Biochemist: What is the starting design, and how does it sit?

Structural biologist: It is an antibody Fv against a UspA-family nucleotide-binding universal stress protein from Haloferacales. Every structure and binding outcome here is computed, not measured.

Biochemist: The target's sequence is: MYDAILFPTDGSAGATRAFDHALELAEDQEATLHVLHVVDVLSPGASLHETIRERMVERGGSLVETLAAEGRERGVTVETAVREGDPAATIVDYASSEGVDVVVMPTHGRRELTKAVLGSVTDKVVRTGDVPVLVATFED

The starting Fv, numbered sequentially along each chain, is: VH: EVQLEESGGGLVTPGGSLRLSCAASGYSISSSPMSWVRQTPEKRLEWVAFISSYLNRTSYPDTVKGRFTISRDDAKNTLYLQMSSLQSEDTAMYYCTRNENGVQAYWGRGTTLTVSS VL: QAVVTQESALTTSPGETVTLTCRSSTGAITKKDRANWVQEKPDHLFTGLIGARNIRIAGVPVRFSGSLIGGKAALTITGAQTEDEAIYFCALGYGYDSVFGGGTKLTVL

Modelled complex:
């Protein structure tokens, strides 16, 4: 059914259950799992900006490769990417350019009238993207 | 180059406890899944503990569940296997492994545990 | 998974193609069984050869390949070499929850 699944991540602890769901789906569908980290850097100065940016890109690389190792252990084909830019726009652009069939994203659950409240990036991707979004919910 | 070195094996009496250590070099132990595998005197291989890379999930077969605990210390780049309530059937050569693609890709040279009265 | 069974021993000659097999007592082996292969050389020198989806581990010679044949997992050595003399273990399951076979002693004469 799905051939390519996108899991964008900032590495937060709240994303763990969403990753597990994305991984289960990729395994069940024999799909390629794309693990994407977007670096959103605001720079105060050129030389300091370049150093901070390089460190953030390096940390993002380590993050996506650690998730890839998890997925590959279960026999999932995993592609990794680190990009710079606005997170929501970059996720939408990546999904289009790589032919992604579905995006799996977490919620940032809250105490509200609804059972789940979308984080700002997830909300923007749902509203502005052309690719289906599976929102993984978890307690609270 | 990935290198794994086990230590801490020895002779214990039944019911005893022991902790095995596995010093890793050439990579960060948090970057990939790792396991403990033992080879019995009958030359059979048995997986006895697993720890994942990202999800920090641990898993054990029923034969050791509740008695063995796998853990790692990222600062020391060291994997541990805490064993308790040891019995004669736990006698084996114990190996730590770095897993890749669902197989124990890199192995240490092992450390021997003997449980005997 | 109850029991994983392998040939106890096989003999081949340099340059020949040899296939080692792995069988499950619970039925035919499929992709979901995550068949994988480990080599033991003398003095307890273990290395992984083939992982999930029959992926060859980095540094493993291309003459080693994994496959599923007739409900069995298979390790094929195309053009065996004298240094391939070793014991080969099949395992089923993820890198966790693995069940190992008894190993096949390959002799290369």

Structural biologist: The heavy chain lies across a helical, largely acidic surface. Its CDR-H2 covers target T16, F19, T66, L67 and E70, and heavy R57 pairs with target D20. Both chains surround target E73, while the light chain reaches target R74 and the loop residues G75 and T77.

Biochemist: How does the first step, heavy P33W/S53Y/Y54E with light G95Y, fare against the start?

Structural biologist: Far worse in prediction, with no reliable pose. Heavy P33, heavy S53 and light G95 are small residues touching the target helix, so aromatics may not fit. Heavy Y54E also swaps a packing ring for a negative charge near target E70.

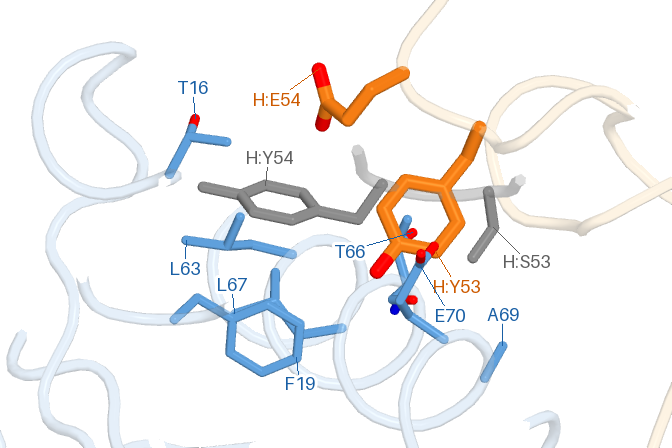
Heavy Y54E/S53Y laid onto the earlier pose near target F19, T66 and E70, with old side chains gray, new ones orange and target residues blue. These views use one predicted model apiece and draw its polar contacts as dashes; the text goes by what most predictions agree on, which may be fewer bonds.

Biochemist: Is heavy L55P with light D97S predicted to strengthen or weaken binding?

Structural biologist: To weaken it greatly, leaving the pose uncertain. Heavy L55 rests on target T16, F19 and E70, whereas light D97 has no stable contact. Proline may distort CDR-H2, though neither change is tested alone.

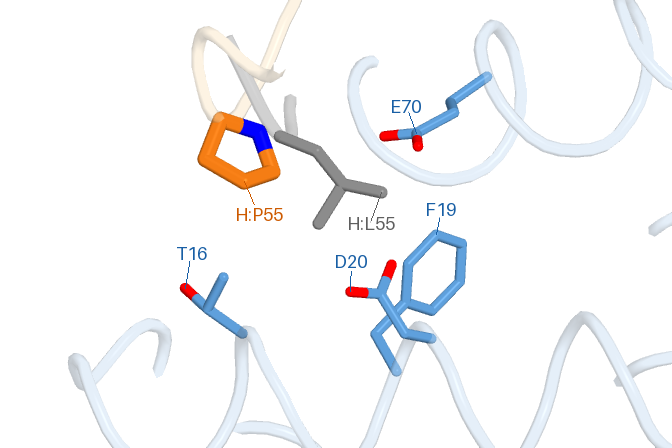
Heavy L55P beside target T16, F19, D20 and E70.

Biochemist: Does heavy P33V with light A52K reduce affinity?

Structural biologist: Yes, predicted affinity falls sharply, and no dependable pose emerges. Heavy P33 fits against target A69 and E73, and branched valine may sit differently. Light A52 grazes target G75, where a long lysine could crowd the interface.

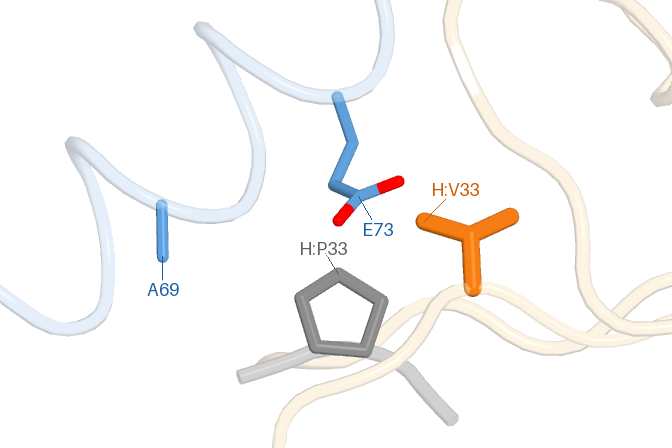
Heavy P33V beside target A69 and E73.

Biochemist: Would heavy S53N/L55G with light R53G/G95A be a gain or a loss?

Structural biologist: A large predicted loss, without a trustworthy pose. The glycines remove heavy L55's packing and light R53's hydrogen bond to target T77. Heavy S53 and light G95 hydrogen-bond to the helix, and larger replacements might disturb that.

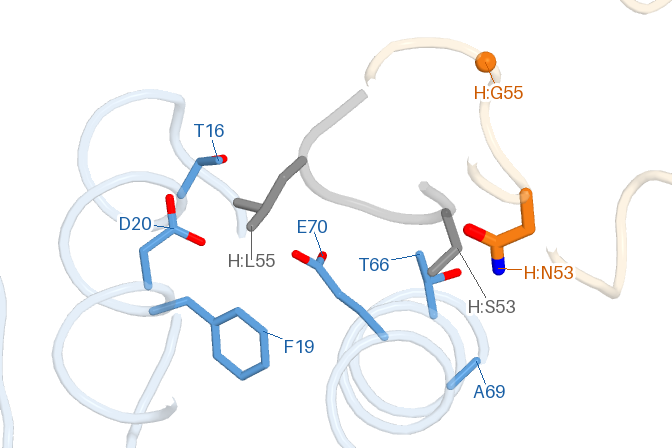
Heavy S53N/L55G near target T16, F19, T66 and E70.

Biochemist: Is heavy S30G/S53G/Y54N/N101H likely to gain or lose affinity?

Structural biologist: Likely to lose a great deal; the model cannot place it reliably. Heavy S30 and N101 are peripheral. I suspect the loss of heavy S53's hydroxyl, which bonds to target T66 and E70, and of heavy Y54's ring.

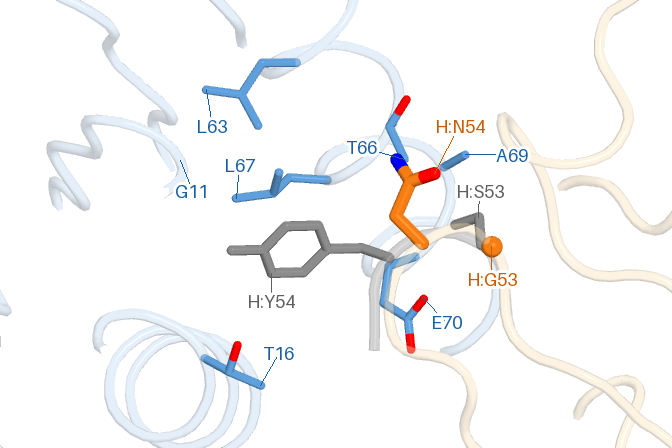
Heavy Y54N/S53G laid onto the earlier pose near target T66, L67 and E70.

Biochemist: How does heavy L55T/N99H fare?

Structural biologist: Better in prediction, so it becomes the running best. Heavy T55 gives up leucine's contact with target F19 but keeps T16 and adds side-chain and backbone hydrogen bonds to E70. A hydroxyl plausibly suits that carboxylate better than a hydrocarbon does. Heavy S52 now also touches target E70, and heavy H99 bonds to target E73 as asparagine did. Neither change can take sole credit.

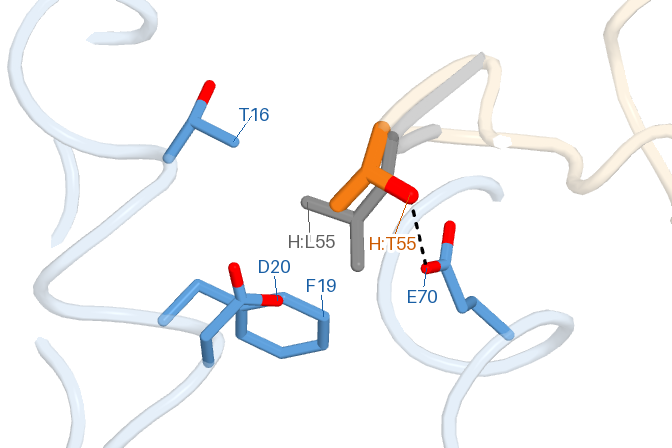
Heavy L55T beside target T16, F19, D20 and E70.

Biochemist: Should heavy Y54I with light R34N strengthen or weaken binding?

Structural biologist: It is predicted to weaken it severely, with no settled pose. Isoleucine is hydrophobic but may not match the ring's spread over target F19, T66 and L67. Light R34 forms a salt bridge with target E27 and bonds to the R74 backbone, a span asparagine probably cannot cover.

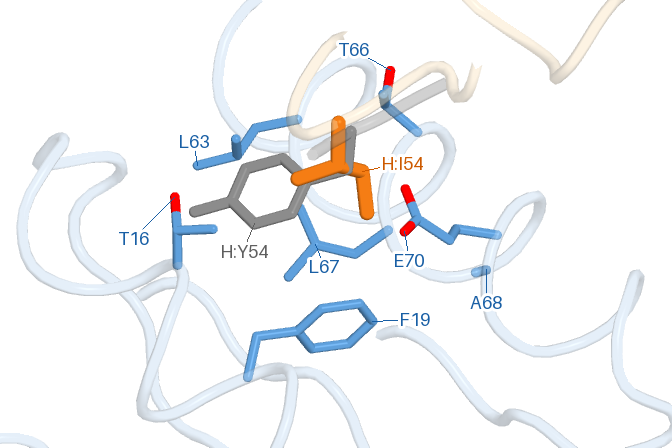
Heavy Y54I laid onto the earlier pose near target F19, T66 and L67.

Biochemist: Does light K31H/Y94Q reduce affinity?

Structural biologist: No, predicted affinity rises, making this the running best. Yet both positions lose their contacts: light K31's salt bridge to target E30, and light Y94's hold on target E27 and R74. Light R34 trades its bonds to target E27 and R74 for the E73 backbone, while light G95 lets go of target E73. Light Y96 now bonds to target E70 and lies against E73. That rearrangement may explain the gain.

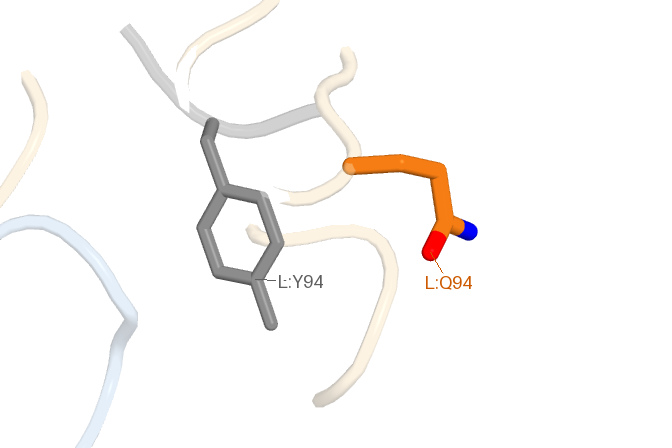
Light Y94Q, with the old binder laid onto the new pose and no target residue near enough to draw.

Biochemist: Is heavy N101D/Q104P a gain or a loss?

Structural biologist: Neither, in prediction, so it is not kept. Heavy 101 only brushes target R72 with either side chain, and heavy 104 has no lasting contact. Light R53 gains a bond to the target G75 backbone, without evident benefit.

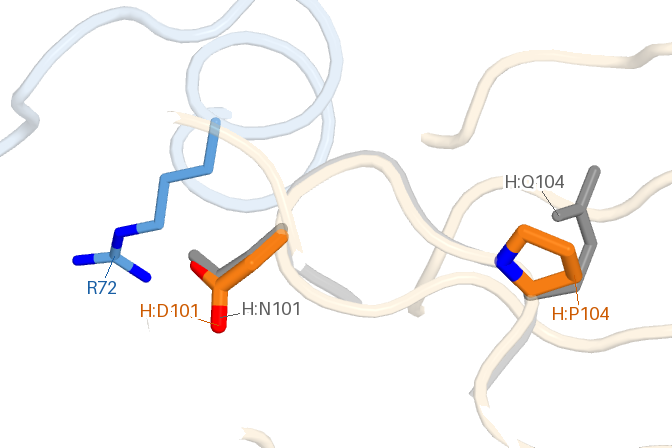
Heavy N101D/Q104P, with target R72.

Biochemist: Would you expect heavy N56G/N101D with light H31K/G93A to gain or lose affinity?

Structural biologist: It is expected to gain, and becomes the running best. Light K31 restores the salt bridge to target E30, so the earlier improvement probably did not need histidine. Heavy G56 and D101 merely skim target E70 and R72 respectively, and light A93 makes no stable contact. Light R34 now sits near the like charge of target R74. The salt bridge is a plausible contributor, but is not isolated.

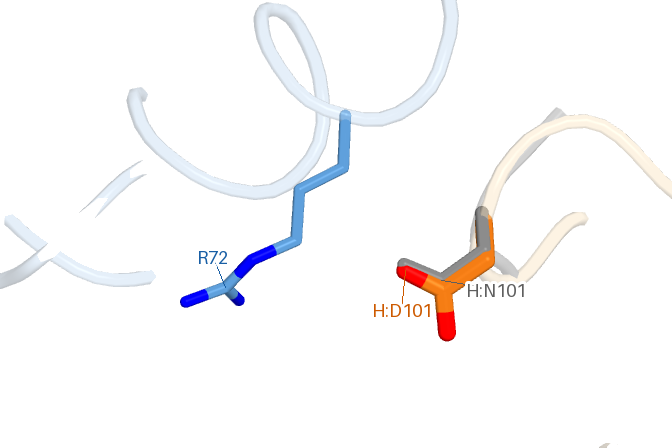
Heavy N101D beside target R72.

Biochemist: How does heavy P33H/S53N/H99R/D101E compare with the running best?

Structural biologist: It is predicted to fare far worse, and its pose is unreliable. Every replacement is larger. Heavy P33, S53 and H99 sit against the target helix from T66 to E73, so crowding is a reasonable guess.

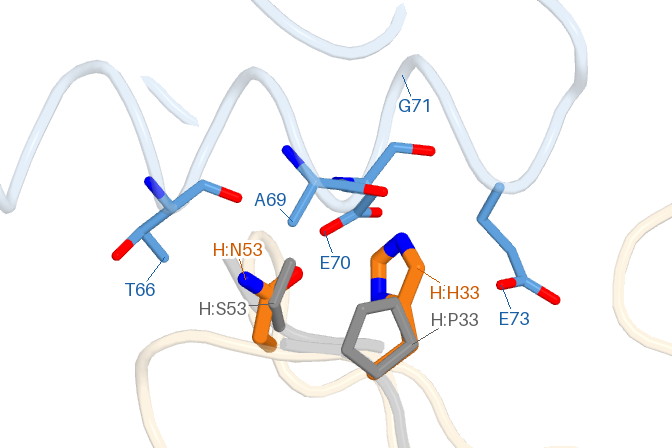
Heavy P33H/S53N laid onto the earlier pose near target T66, A69, E70 and E73.

Biochemist: Is heavy S32A/P33A/T55L/H99N predicted to strengthen or weaken binding?

Structural biologist: To weaken it greatly. Heavy A32 and A33 lose touch with target A69. Heavy L55 lacks threonine's side-chain bond to target E70 and packs on D20 instead of T16, while heavy N99 still bonds to target E73. Heavy S52 and light Y96 also lose packing. New hydrogen bonds from heavy S53 and G102 apparently do not compensate.

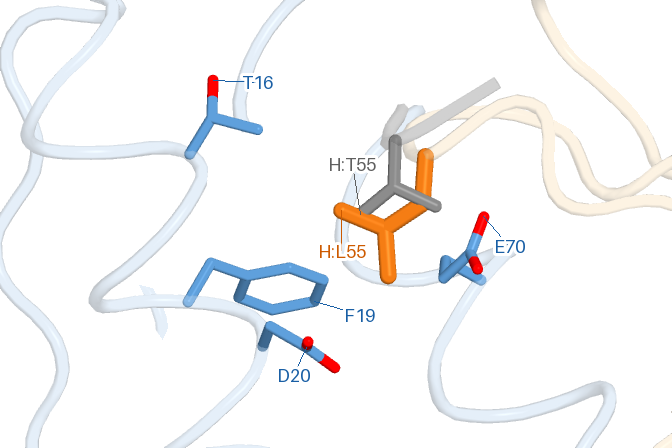
Heavy T55L beside target T16, F19, D20 and E70.

Biochemist: Does heavy H99R/G102R lower affinity?

Structural biologist: Yes, steeply in prediction, with no credible pose. Arginine might seem a good partner for target E73, but heavy H99 already bonds to it, and heavy G102 skirts target R72 and E73. The added bulk may not fit, and target R72 and R74 could repel the charges.

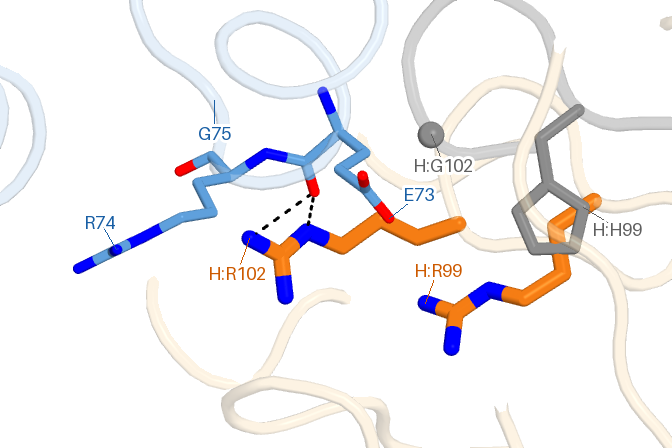
Heavy G102R/H99R near target E73, R74 and G75.

Biochemist: Would heavy Y54D with light A52Y be a gain or a loss?

Structural biologist: A large predicted loss, with the pose unresolved. Aspartate replaces the ring on target F19, T66 and L67 with a charge near E70. Tyrosine at light 52 may also crowd target R72 and G75, which alanine only grazes.

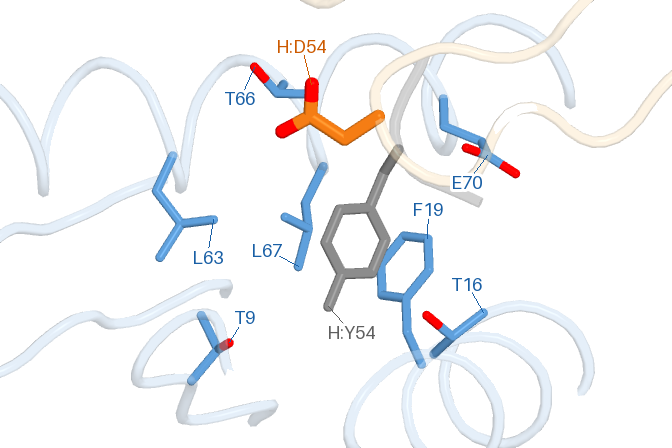
Heavy Y54D laid onto the earlier pose near target F19, T66, L67 and E70.

Biochemist: Which design is best overall?

Structural biologist: The one carrying heavy L55T/N56G/N99H/N101D and light G93A/Y94Q. It is predicted to bind far better than the start, with a confidently modelled interface.

Its sequence is: VH: EVQLEESGGGLVTPGGSLRLSCAASGYSISSSPMSWVRQTPEKRLEWVAFISSYTGRTSYPDTVKGRFTISRDDAKNTLYLQMSSLQSEDTAMYYCTRHEDGVQAYWGRGTTLTVSS VL: QAVVTQESALTTSPGETVTLTCRSSTGAITKKDRANWVQEKPDHLFTGLIGARNIRIAGVPVRFSGSLIGGKAALTITGAQTEDEAIYFCALAQGYDSVFGGGTKLTVL

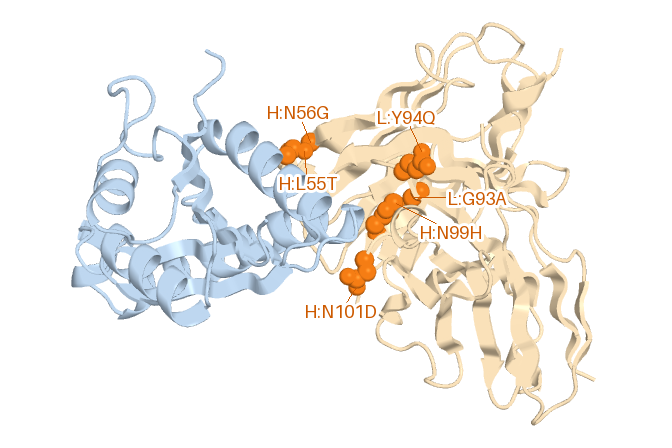
The final complex, with the target pale blue, the binder pale orange and side chains differing from the start as orange spheres.

Biochemist: What does this target want from a binder?

Structural biologist: The predictions favor hydrogen-bond donors around target E70 and E73: hydroxyls at heavy S52, S53 and T55 and light Y96, plus heavy H99. Nonpolar packing comes from heavy Y54's ring on target F19, T66 and L67, compact heavy P33 on target A69 and E73, and heavy F50 on target E73. Around these, long basic side chains suit: heavy R57 for target D20, light K31 for target E30, light R34 for the target E73 backbone and light R53 for target T77.

They disfavor replacing heavy P33, S53 or Y54, enlarging light A52, or putting arginine into CDR-H3 beside target E73. Those changes all come in combinations, so each individual warning remains an inference.